Side-chain swaps in a minibinder against a Lachnospiraceae sugar nucleotide hydrolase

The surface this binder covered was largely helical, a patch of leucines and valines with polar and charged side chains and some stretches of loop alongside. It belongs to UDP-2,4-diacetamido-2,4,6-trideoxy-beta-L-altropyranose hydrolase from a Lachnospiraceae bacterium. Nobody measured binding here, and every structure and outcome came from a prediction model.

Target sequence: MSGEPMCKTASLPIREEKKIRKKIFIRTDASREIATGHIMRCLSIAHALRERKADVTFLFSNQESADVFHALKEEPYSYLLLESNYHQPEQELVTLVTLLQEADFLLVDSYFVSRSYFEKLHALLPSSVKIGYIDDLQSYHLPVHLMINYDLDADKSLYTDSEQVLAGGAYAPLRPQFENRKPQIRNEVRNLLLCCGGGDEKHLLLKISSALLSDATLKQERIRIQALAGVLHPDLDALRTLQETCPRFTLLQGVKDMASLMLSCDLAICAGGTTLYELCASGLPSVCFLMAKNQRSAVSAFLHAGLVSCAGSFEDESEVPEEKTLQNILSETKKLLPASIREARSKNMQAAIDGKGAMRIASAILYG

Starting binder, 68 residues: SMERLRRLLRKYERQKSEADFDEALQFMMQLLDEIKDEREREEVSRLARAVARDFLDVLIRRQRRGGR

At the start, the binder's second helix lay against target Leu93, Val94, Val97, Lys120 and Leu124, while its third helix met target Gln101, Glu102 and the stretch from Ala123 to Pro126. Each mutant was built on and compared with the baseline, meaning the best design up to that point.

1. Grafting p.Leu32Val onto the baseline loosened its predicted grip on the target. Binder Leu32, in helix 2, had rested against target Leu124. The mutant could not be placed reliably, so the reason is an inference: valine is shorter and less comfortable in a helix, and may have fallen short of that leucine. Leu32 stayed.

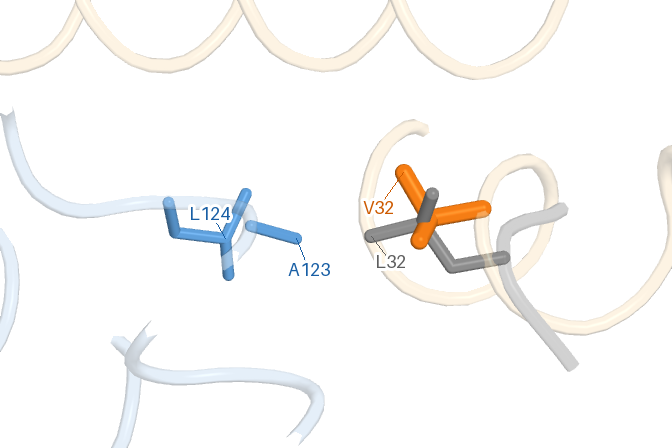
The p.Leu32Val swap beside target Ala123 and Leu124, with the old side chain in gray, the new one in orange and target residues in blue. Dashes in these pictures mark polar contacts in a single prediction; only those that persist from model to model count as bonds in the text.

2. Relative to the baseline, p.Leu32Ile/p.Phe55Asn made the modelled interaction weaker. Binder Leu32 had met target Leu124, while Phe55 in helix 3 only grazed target Thr98. No dependable complex emerged. Isoleucine branches next to the backbone, as valine does, and asparagine replaces a greasy ring with a small polar group, so either could have been responsible. Both were dropped.

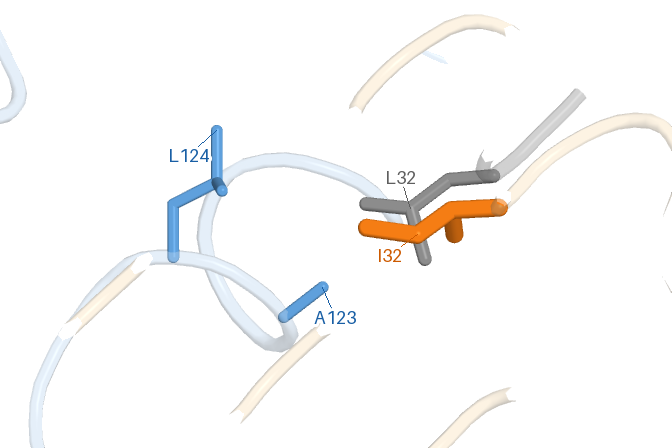
The p.Leu32Ile swap beside target Ala123 and Leu124.

3. With p.Leu25Ile/p.Arg53Glu, the binder was predicted to bind less tightly. Its Leu25 in helix 2 had covered target Val94 and Val97, and its Arg53 in helix 3 had formed a salt bridge with target Glu102. The new contacts were uncertain. Facing one carboxylate with another was a plausible cost, though the reshaped side chain at 25 may also have mattered. Neither swap was kept.

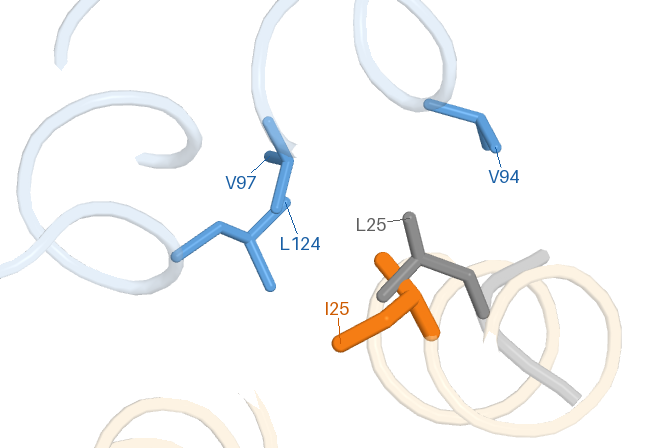
The p.Leu25Ile swap near target Val94, Val97 and Leu124.

4. The p.Phe55Met swap in helix 3 favored predicted binding. The phenylalanine had only brushed target Thr98, and the methionine made no consistent contact with the target, so the contacts did not explain the gain. A flexible hydrophobic chain may simply have settled better within the binder. This mutant became the baseline.

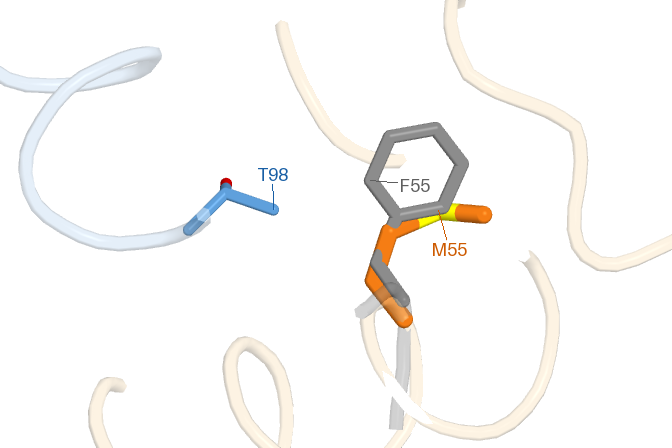
The p.Phe55Met swap near target Thr98.

5. Putting p.Leu25Tyr into the baseline greatly loosened its computed grip. Binder Leu25 had sat on target Val94 and Val97, and the tyrosine version found no convincing position on the target. A rigid ring with a polar tip was probably too much to fit against those valines. The baseline was unchanged.

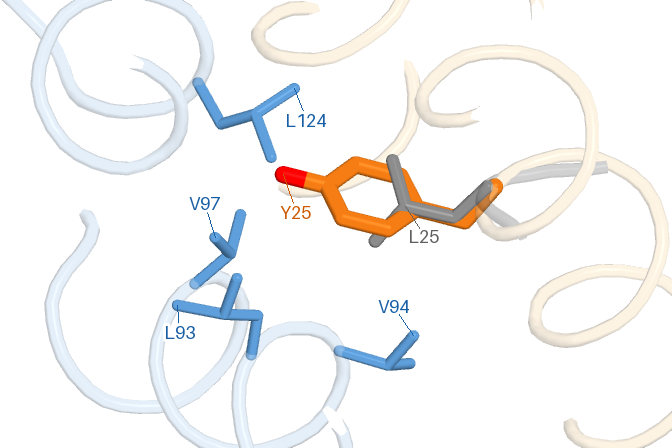
The p.Leu25Tyr mutant laid onto the earlier design's pose, with target Leu93, Val94, Val97 and Leu124.

6. Compared with the baseline, p.Arg53Leu made the predicted interaction much weaker. Leucine has no charge with which to replace the salt bridge from binder Arg53 to target Glu102. Although the mutant's placement was unresolved, this lone swap suggested that the charge pair helped to anchor this baseline. Arg53 was retained.

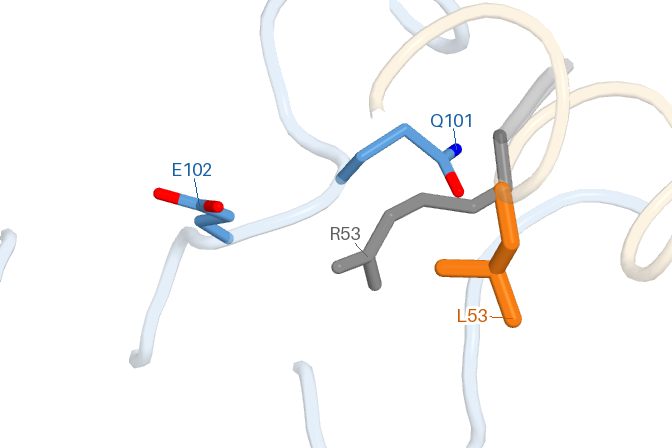
The p.Arg53Leu swap beside target Gln101 and Glu102.

7. With p.Met29Val/p.Ser45Ile, the binder was expected to bind far less tightly. Its Met29 in helix 2 had reached target Leu93 and Leu124, and its Ser45 in helix 3 had sat against target Ala123. Valine may have left a gap, or isoleucine may have crowded a close approach, but there was no trustworthy complex to check. The pair was discarded.

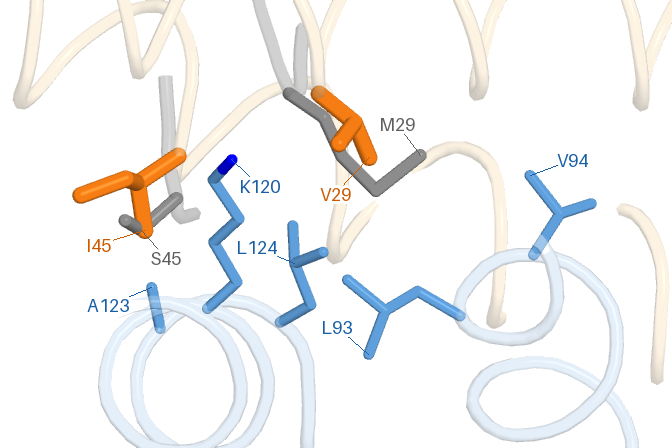
The p.Met29Val/p.Ser45Ile swaps with target Leu93, Val94, Lys120, Ala123 and Leu124.

8. Within the binding face, p.Leu25Met favored binding in the model. Where leucine had touched target Val94 and Val97, methionine leaned on Val94, and the binder shifted on the target. An unbranched, flexible chain may have allowed a better overall seating while keeping the spot hydrophobic, something the stiff tyrosine ring presumably could not offer. Met25 joined Met55 in the baseline.

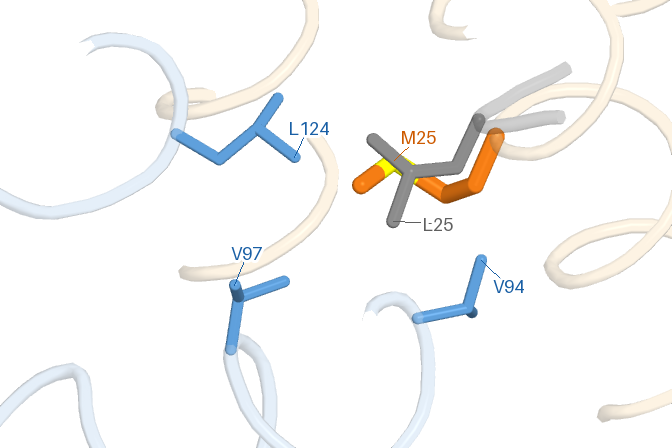
The p.Leu25Met swap near target Val94, Val97 and Leu124.

9. Grafting p.Arg53Ala/p.Leu56Pro onto the baseline sharply loosened its predicted hold. In the shifted arrangement, binder Arg53 had only skimmed target Gln101, while binder Leu56 lay against target Gln101 and Glu102. The mutant had no reliable placement. Proline lacks the backbone NH that a helix needs and probably disrupted helix 3, although losing the arginine could also have contributed. Neither swap went forward.

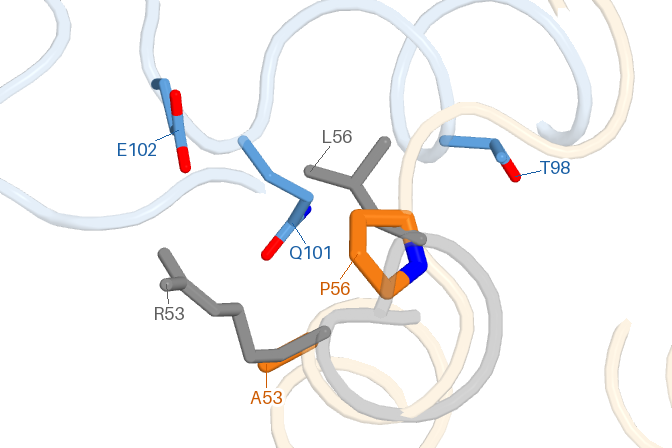
The p.Arg53Ala/p.Leu56Pro swaps with target Thr98, Gln101 and Glu102.

10. Relative to the baseline, p.Phe21Tyr made the computed interaction stronger. The ring at this helix 2 position kept its contacts with target Val94 and Thr98, and the tyrosine added a hydrogen bond to Thr98. That likely explained the gain, since a ring carrying a hydroxyl suits a place where hydrophobic surface meets a polar side chain. Tyr21 was carried forward.

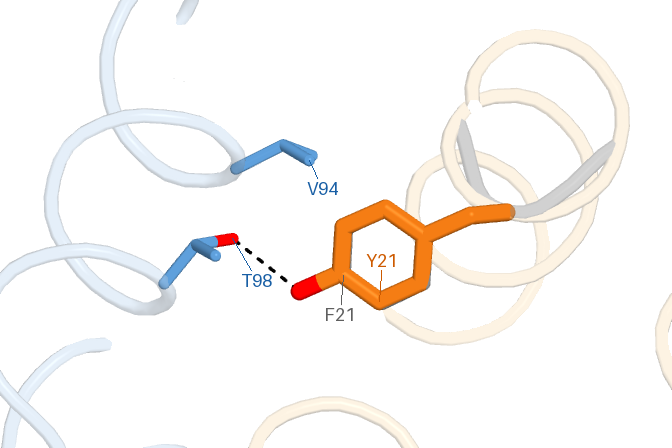
The p.Phe21Tyr swap with target Val94 and Thr98, the old binder laid onto the new pose.

11. With p.Ala52Gln/p.Leu56Asn, the binder was predicted to bind much less tightly. In helix 3, Ala52 had nestled against target Gln101 and Leu56 against target Glu102. The model could not settle on a complex. Glutamine may have been too long for the space at 52, while asparagine offers less packing surface than leucine and is a poorer helix former. The baseline stood.

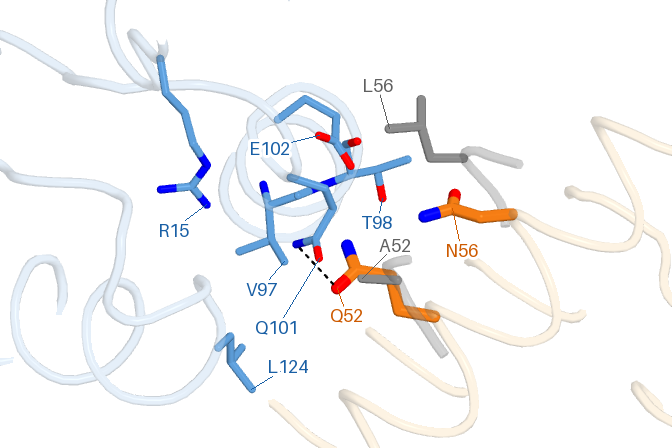
The p.Ala52Gln/p.Leu56Asn swaps with target Arg15, Val97, Thr98, Gln101, Glu102 and Leu124.

12. Together, p.Asp22Val/p.Leu56Tyr favored predicted binding. Binder Asp22 in helix 2 had hardly reached target Val94, whereas valine packed against it. Binder Tyr56 spread over target Thr98, Gln101 and Glu102, where leucine had met only Glu102. Elsewhere, binder Tyr21 gained a hydrogen bond to the backbone of target Val94, Arg49 packed against target Ala123, and Arg53 met target Gln101 and no longer sat near the like-charged target Arg15. Binder Gln26 and Ala52 lost their packing against target Val94 and Gln101, respectively. Better hydrophobic matching and broader coverage could both have helped, and both swaps entered the baseline.

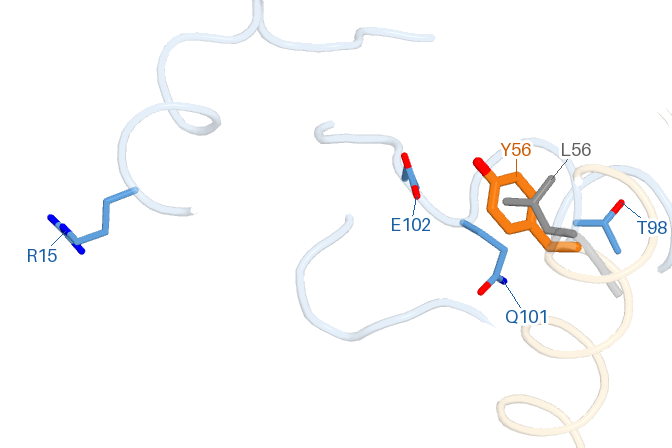
The p.Leu56Tyr swap with target Arg15, Thr98, Gln101 and Glu102.

13. Adding p.Arg49Leu to the baseline loosened its modelled grip. Binder Arg49, in helix 3, had hydrogen-bonded to the backbone of target Ala123 and lain along Ala123, Leu124 and Leu125. Leucine touched target Leu125 and Pro126 instead. Its side chain cannot donate a hydrogen bond, and the new packing apparently did not cover the loss. Arg49 stayed.

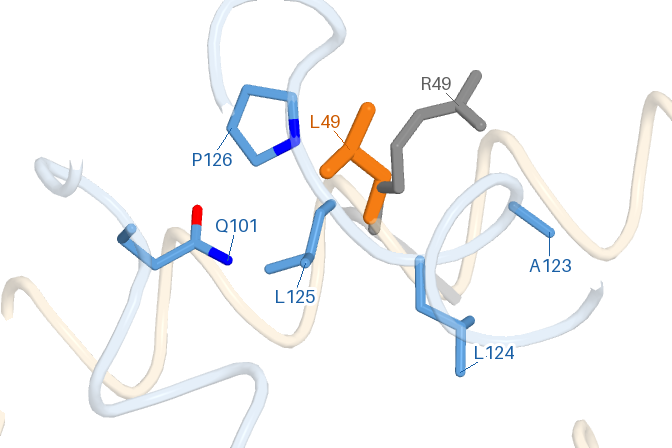
The p.Arg49Leu swap with target Gln101, Ala123, Leu124, Leu125 and Pro126.

14. Against the baseline, p.Met29Ile/p.Ala52Ser made the predicted interaction stronger. Binder Ile29 kept methionine's contacts with target Leu93 and Leu124 and traded Val94 for Lys120. Binder Ala52 had only grazed target Val97, Thr98 and Gln101, whereas serine hydrogen-bonded to Gln101. Binder Tyr21 lost its bond to the backbone of target Val94. The small polar serine or the repacking at 29 may have outweighed that loss, but neither was tested alone. Both were kept.

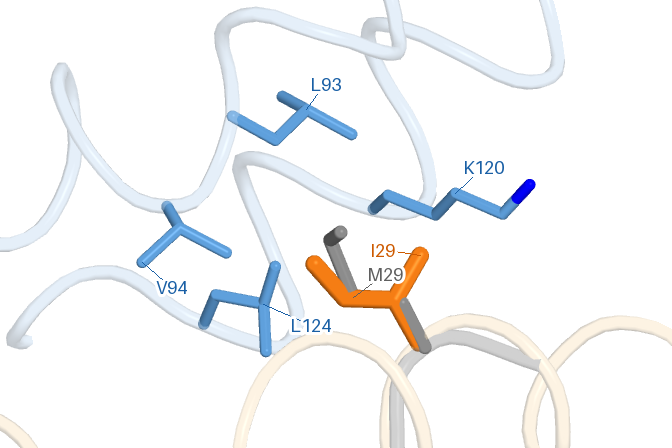
The p.Met29Ile swap with target Leu93, Val94, Lys120 and Leu124, the old binder laid onto the new pose.

That last mutant was the best overall, with predicted binding far better than the start's. It carried p.Phe21Tyr/p.Asp22Val/p.Leu25Met/p.Met29Ile/p.Ala52Ser/p.Phe55Met/p.Leu56Tyr.

Final binder: SMERLRRLLRKYERQKSEADYVEAMQFMIQLLDEIKDEREREEVSRLARAVSRDMYDVLIRRQRRGGR

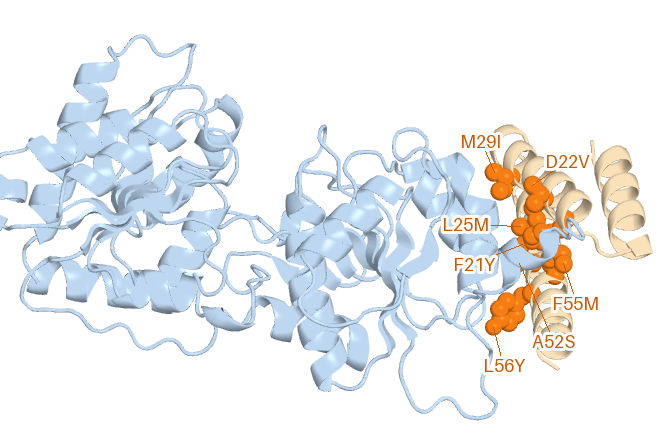
The whole final complex, with the target in pale blue, the binder in pale orange and the side chains that differ from the start as orange spheres.

On binder helix 2, the predictions favored hydrophobic cover for target Leu93, Val94 and Leu124, from a flexible methionine at 25 and a fairly large aliphatic chain at 29. Polar contacts flanked it, with binder Tyr21 bonding to target Thr98 and binder Asp33 pairing with target Lys120.

On helix 3, they favored arginine at 49 for the backbone of target Ala123, arginine at 53 for target Glu102, and methionine over phenylalanine at 55. Paired swaps suggested small residues at 45 and 52, facing target Ala123 and Gln101, and a broad ring at 56. In the final complex that tyrosine also bonded to the backbone of target Pro13, while binder Leu59, Ile60 and Gln63 together covered target Ala10, Leu12 and Ile14.

The predictions disfavored tyrosine at binder position 25, valine at 32, and leucine in place of either arginine. Proline or asparagine at 56, glutamate at 53, valine at 29 and extra bulk at 45 or 52 also looked worth avoiding, though each was only seen alongside another swap.